Side-chain substitutions in a minibinder for a DUF2624 protein

The site on this DUF2624 domain-containing protein from Bacillaceae posed a problem of mixed chemistry. Its largely helical surface set leucines, isoleucines and methionines among tyrosines and charged residues, so a binder had to cover hydrophobic side chains while leaving polar groups a partner or access to water.

Target sequence: MKLLQNVINHKINTISQGELMKYAGQYQVSLTPAQADSIVKSVKGKNIDIFNDAKRSQLVKELARVIGPSKAKEINGLFLKLMK

Starting binder, 93 residues: SSEFIKAIQRFLSKDGGIDPQPLIDALDRVANSKDASPEYREIAKFLLEVVKKIQELEKKGEISKTALLFALIFVYSAVLVILFEALNEEENN

Here is the predicted structure of the unmutated complex.
Amino acid sequence: MKLLQNVINHKINTISQGELMKYAGQYQVSLTPAQADSIVKSVKGKNIDIFNDAKRSQLVKELARVIGPSKAKEINGLFLKLMK
Amino acid sequence: SSEFIKAIQRFLSKDGGIDPQPLIDALDRVANSKDASPEYREIAKFLLEVVKKIQELEKKGEISKTALLFALIFVYSAVLVILFEALNEEENN
Repeated sequence: MKLLQNVINHKINTISQGELMKYAGQYQVSLTPAQADSIVKSVKGKNIDIFNDAKRSQLVKELARVIGPSKAKEINGLFLKLMK
Repeated sequence: SSEFIKAIQRFLSKDGGIDPQPLIDALDRVANSKDASPEYREIAKFLLEVVKKIQELEKKGEISKTALLFALIFVYSAVLVILFEALNEEENN
């Protein structure tokens, strides 16, 4: 599944604040523009491999600082359930 | 083609993007396509199971809106890219 992993990693590393805010609005998720900017800065241009456990854990810690540890843990748990 | 991809993207974005049935149908088509490569067929089968699992979790209330948002951003975006590549491959075969 290397191709699929590359596509997912690419999407995460290229997501924009505008795109994130658009989806948050559509799914009625409360994100401030500052929170969205912080999330994007945590991933954009860093070439993060979220299929690497250590790299994903670092990202989850950064995400926890923005949206809280409970939500960040849930997102990581969902990733593992769906993709591993 | 791009109009097909735009239609699917619009559908996924609209009113919470809760019904992924058009994506499920497209993934099933690729998963059973003799013209798609073995790699794309296996990816389509895998993504089909992922989408079905998201639906199950959502129905059971076992997924928060925040986690659903992140799942939909990268999983469905990957689905669209894979479907586009698989459909282009079928058109060339």

The binder met the site mainly through helices 3 and 4. Each step altered the reference, meaning the best design up to that point. All structures, and every gain, loss or tie, were computed rather than measured.

1. The binder received E39→D, K53→H, A67→G and L69→F. In helix 3, E39 had touched target L3, and K53 target K81 and L82. In helix 4, A67 had met target E74, and L69 target Y23, A24, Y27 and V29. Predicted binding trailed the reference by far. No reliable pose emerged, and no single substitution could be blamed.

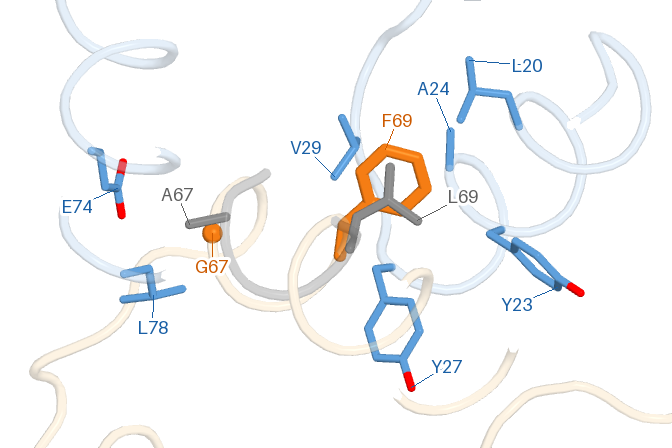
L69→F and A67→G, with old side chains gray, new ones orange and target residues, including Y23, Y27 and E74, blue. These views use one predicted model apiece and draw its polar contacts as dashes; the description keeps to bonds found in a majority of the models.

2. This step combined K14→E (loop), L23→M (helix 2), I43→Y (helix 3) and S77→A (helix 4). The first two positions had no lasting target contact, I43 lay against target M1, L3 and L4, and S77 against target K11. Predicted binding went up, and this became the reference. Y43 and A77 kept those partners, while binder I18 gained packing with target Y23 and a backbone hydrogen bond to target Y27. Binder F70 reached target L20, though some contacts with target L3 and I8 lapsed. The fit may have improved overall, but credit belonged to the set.

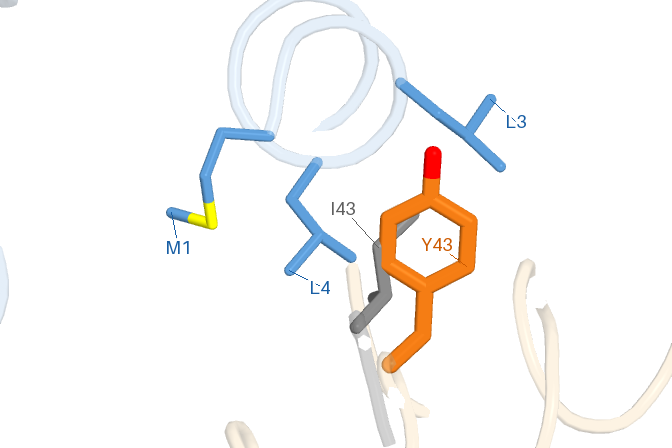
I43→Y beside target M1, L3 and L4.

3. K65→R replaced a helix 4 lysine hydrogen-bonded to target Q28. The computed consequence for complex formation was negligible, so the reference stayed. Arginine kept the charge and the bond, probably making it equivalent; a new salt bridge between binder D15 and target K22 brought no evident benefit.

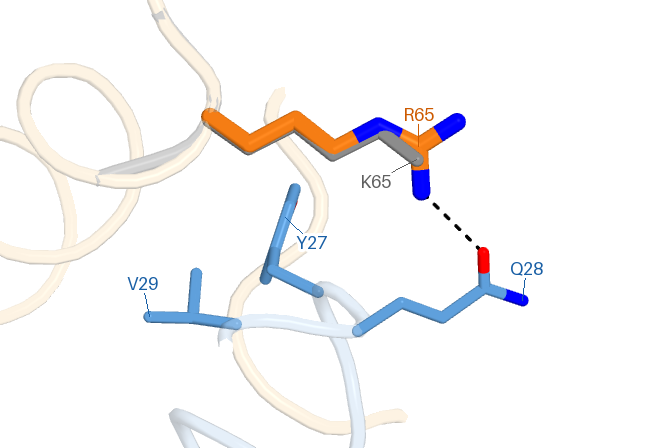
K65→R with target Y27, Q28 and V29.

4. I54→E in helix 3 accompanied F74→Y, Y76→I and A77→L in helix 4. On the target, I54 had contacted L82, F74 had contacted I8 and I12, Y76 had grazed Y23, and A77 had met K11. With these applied, predicted binding was greatly reduced. The complex could not be placed confidently. Added polarity against hydrophobic partners was one possible cause, but none was isolated.

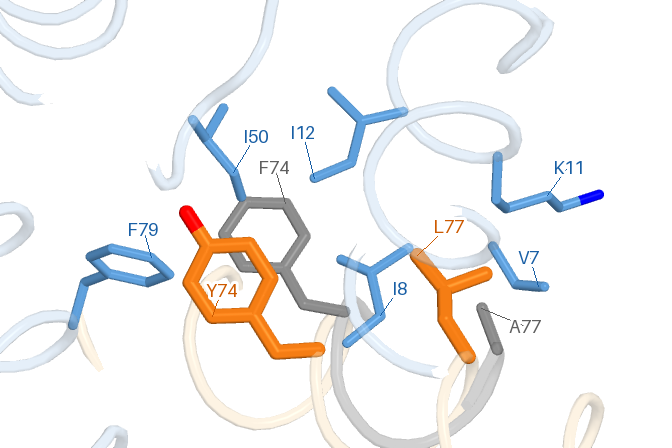
F74→Y and A77→L near target I8, K11 and I12.

5. I73→M changed a helix 4 residue resting on target K11, I15 and Y23. It made for an essentially unchanged binder in the prediction and was not kept. Methionine traded target K11 for L20, suggesting that a flexible hydrophobic chain could supply comparable packing.

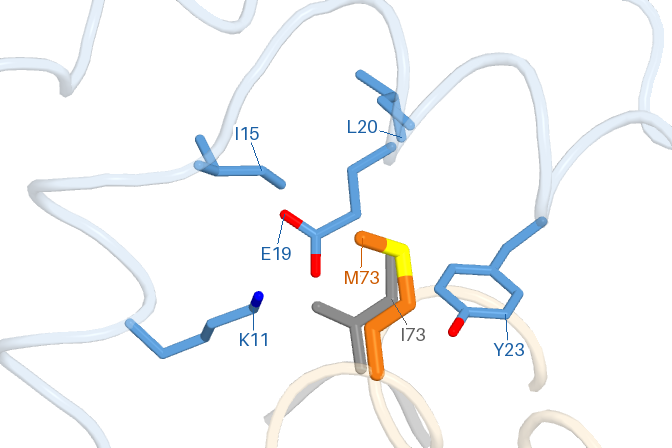
I73→M among target K11, I15, L20 and Y23.

6. D19→R reversed the charge of a loop residue hydrogen-bonded to target Y27. The estimate was that it left binding about the same, and the reference stood. Arginine only brushed that tyrosine, so the original bond probably contributed little.

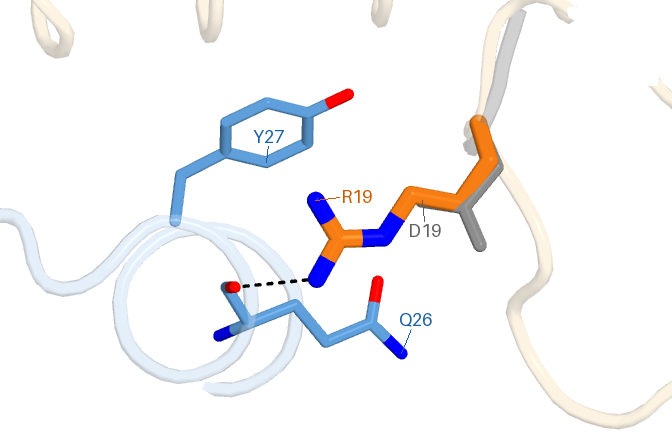
D19→R beside target Q26 and Y27.

7. L72→Y put an aromatic ring in helix 4 where leucine had leaned on target Y27. Modelled binding fell below that of the reference. The contact persisted, and binder L69 and F74 gained target Y27 and F79, respectively. However, binder F46 lost target M83, and binder F70 lost target L20 and I39. The larger ring may have disturbed packing further away.

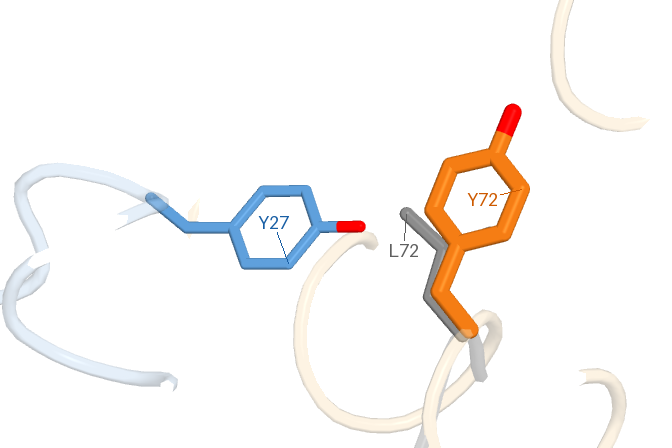
L72→Y next to target Y27.

8. E62→D in a loop joined A67→K, L68→A and Y76→H in helix 4. E62 had skimmed target E74, A67 had sat against it, L68 had met target Y27, and Y76 had grazed target Y23. Predicted binding was sharply down against the reference, with no dependable pose. Crowding at binder position 67 or lost packing at 68 was plausible, but the effects could not be separated.

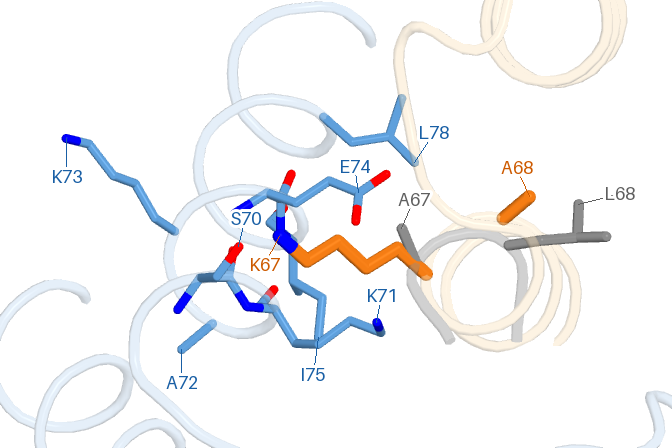
A67→K and L68→A laid onto the earlier design's pose, near target K71, E74 and I75.

9. The loop substitutions G16→Y and G17→P came with A78→P and I82→F in helix 4. G16 had lacked a steady partner, G17 had brushed target Q26, A78 had lightly touched target L4, V7 and I8, and I82 had rested on target L4. The computed consequence was a loss of binding. In a shifted pose, Y16 reached target Y27, P17 had no stable contact, P78 met target I8 and I12, and F82 kept target L4. Binder I18 lost target Y23 and Y27. Proline may have strained the helix, though it was not tested alone.

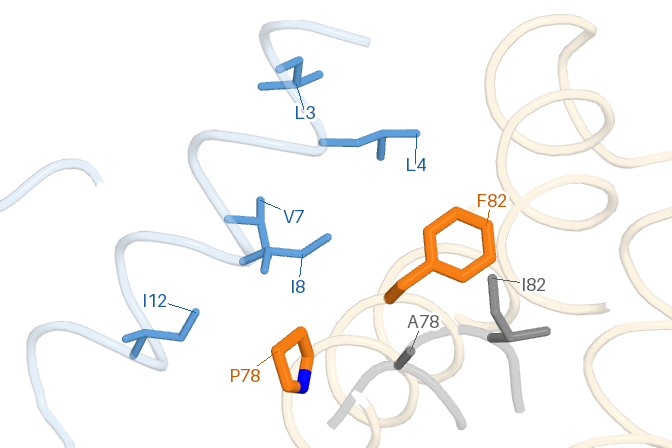
A78→P and I82→F with target L4, V7, I8 and I12.

10. Y76→V shortened a helix 4 side chain in only marginal contact with target Y23. With it applied, expected binding was greatly reduced. Valine had no lasting partner, and binder Y40 gained target L3, which hardly explained so large a drop. Tyrosine may have supported the binder's own structure, consistent with its replacement in steps 4 and 8.

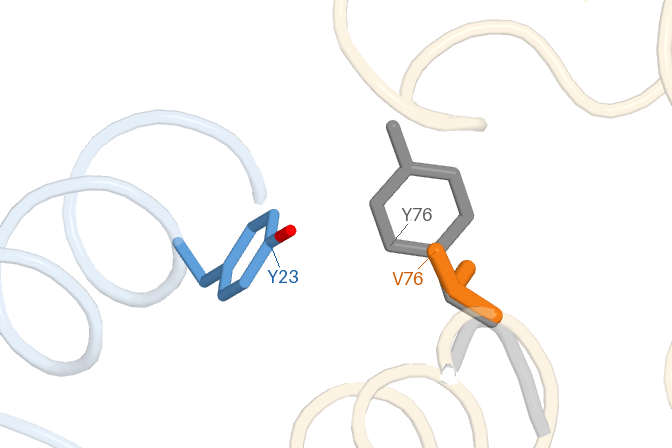
Y76→V beside target Y23.

11. I18→L altered a loop residue that lay against target Y23 and Y27, with a backbone hydrogen bond to the latter. It made for a binder of similar predicted strength and was not retained. All these interactions survived, so side-chain branching apparently mattered little here.

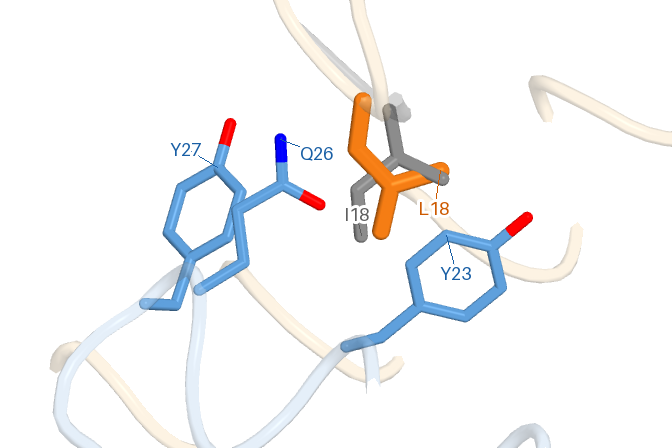
I18→L with target Y23, Q26 and Y27.

12. I54→M replaced a helix 3 isoleucine touching target L82. The prediction was that it weakened binding. Methionine kept that partner, and binder K53, T66 and A67 gained target K81, V29 and I75, respectively, so the contacts did not explain the loss. Isoleucine's more rigid shape may have fitted better.

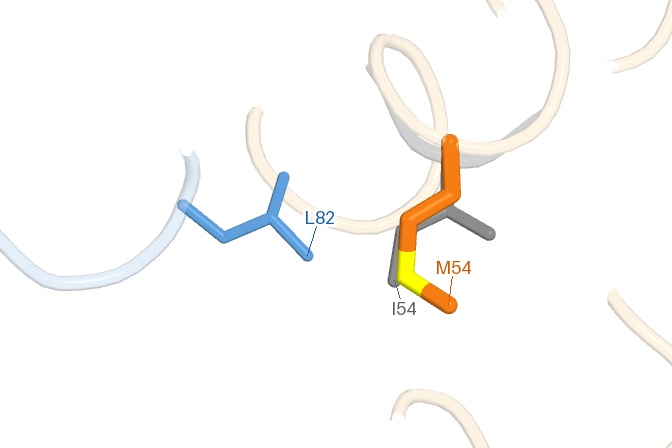
I54→M next to target L82.

13. I63→P changed a residue in the loop before helix 4 that rested on target L78. Computed binding resembled that of the reference, which stayed. Proline contacted target E74 and L78. Target Y27 lost its hydrogen bond to the binder I18 backbone but gained one with binder E58, plus packing from binder E58 and K65, perhaps an even trade.

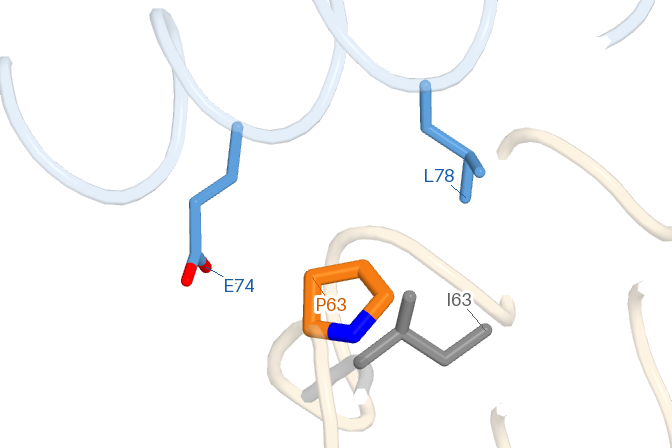
I63→P beside target E74 and L78.

14. I63→V trimmed the same isoleucine, still against target L78 in the reference. Predicted binding rose, and the variant became the reference. Valine only grazed target E74, binder A67 gained target I75, and target Y27 again switched its hydrogen bond from binder I18 to E58. Since proline had produced that switch without benefit, it was not a sufficient explanation. Valine may have let the loop settle without proline's backbone constraint.

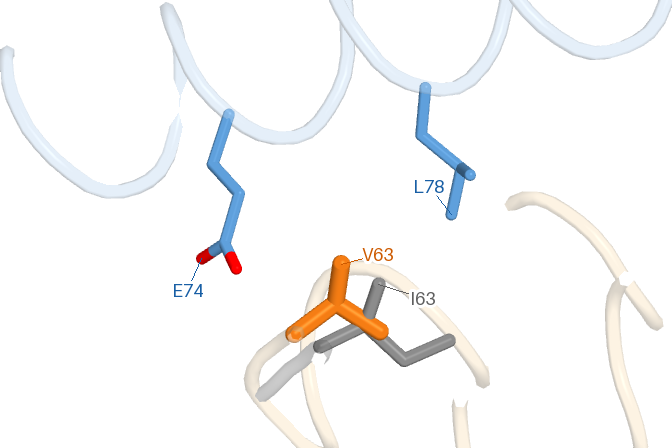
I63→V beside target E74 and L78.

15. K65→R was tried on the new reference, where the lysine still hydrogen-bonded to target Q28. The modelled consequence was no appreciable difference, and lysine was retained. Arginine bonded instead to the backbone of target Y27, a residue that binder L69 also reached. One polar contact seemingly stood in for another.

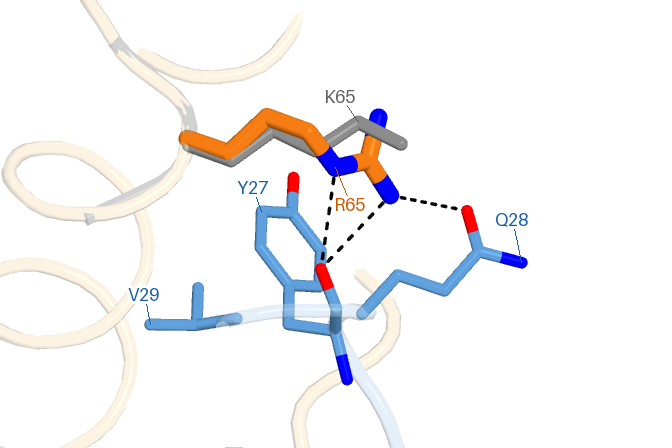
K65→R near target Y27, Q28 and V29.

16. F74→L exchanged a helix 4 ring lying on target I8 and I12 for a smaller aliphatic chain. With it applied, predicted binding was enhanced, and the substitution was kept. Leucine held both partners and added target K11. Binder V63 settled against target E74, and binder K65 gained packing and a backbone hydrogen bond with target Y27, while binder F70 lost target L20. Leucine probably fitted this patch more closely while remaining hydrophobic.

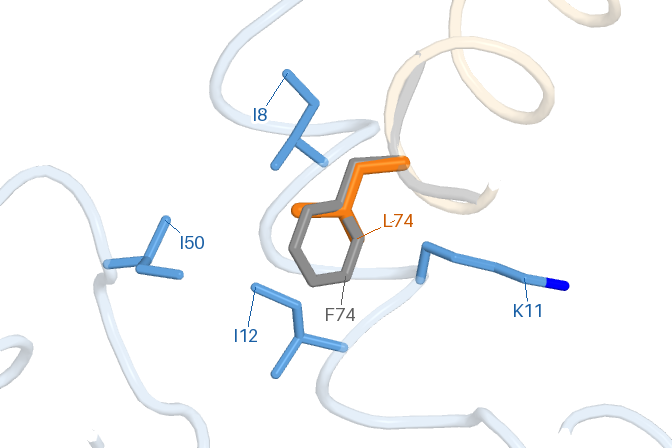
F74→L among target I8, K11, I12 and I50.

The best design came from step 16 and carried K14→E, L23→M, I43→Y, I63→V, F74→L and S77→A. It was predicted to bind far better than the start, with a confidently modelled interface.

Final sequence: SSEFIKAIQRFLSEDGGIDPQPMIDALDRVANSKDASPEYREYAKFLLEVVKKIQELEKKGEVSKTALLFALILVYAAVLVILFEALNEEENN

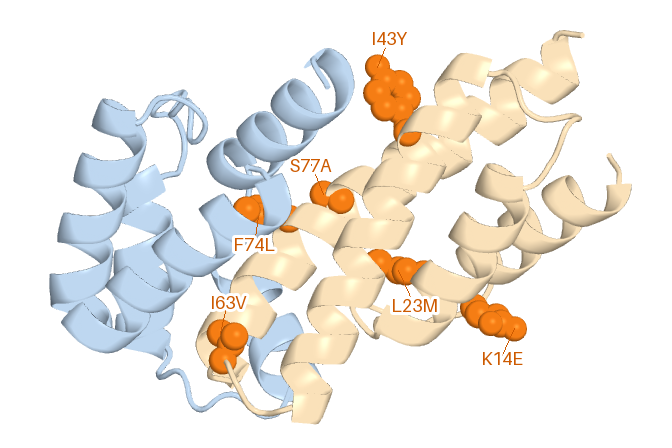
The whole final complex, with the target pale blue, the binder pale orange and side chains differing from the start as orange spheres.

The predictions favored a broad hydrophobic face with polar contacts alongside. In helix 3, binder Y43, F46 and L47 covered target L4, while binder V50 and I54 covered target L82. In helix 4, binder L68, L69, L72 and I73 supplied aliphatic packing around target Y23 and Y27, binder F70 set a ring against target I39 and I75, and binder L74 met target I8, K11 and I12. Hydrogen bonds linked binder S64 to target E74, and binder E58 and K65 to target Y27.

Among single substitutions on the binder, the predictions favored valine at 63 and leucine at 74, and tolerated the alternatives tried at 18, 19, 65 and 73. They argued against methionine for I54, tyrosine for L72 and especially valine for Y76, despite that tyrosine's light contact. Combinations that put charge at packing positions, or glycine or proline in helix 4, were also disfavored, although their individual causes remained unresolved.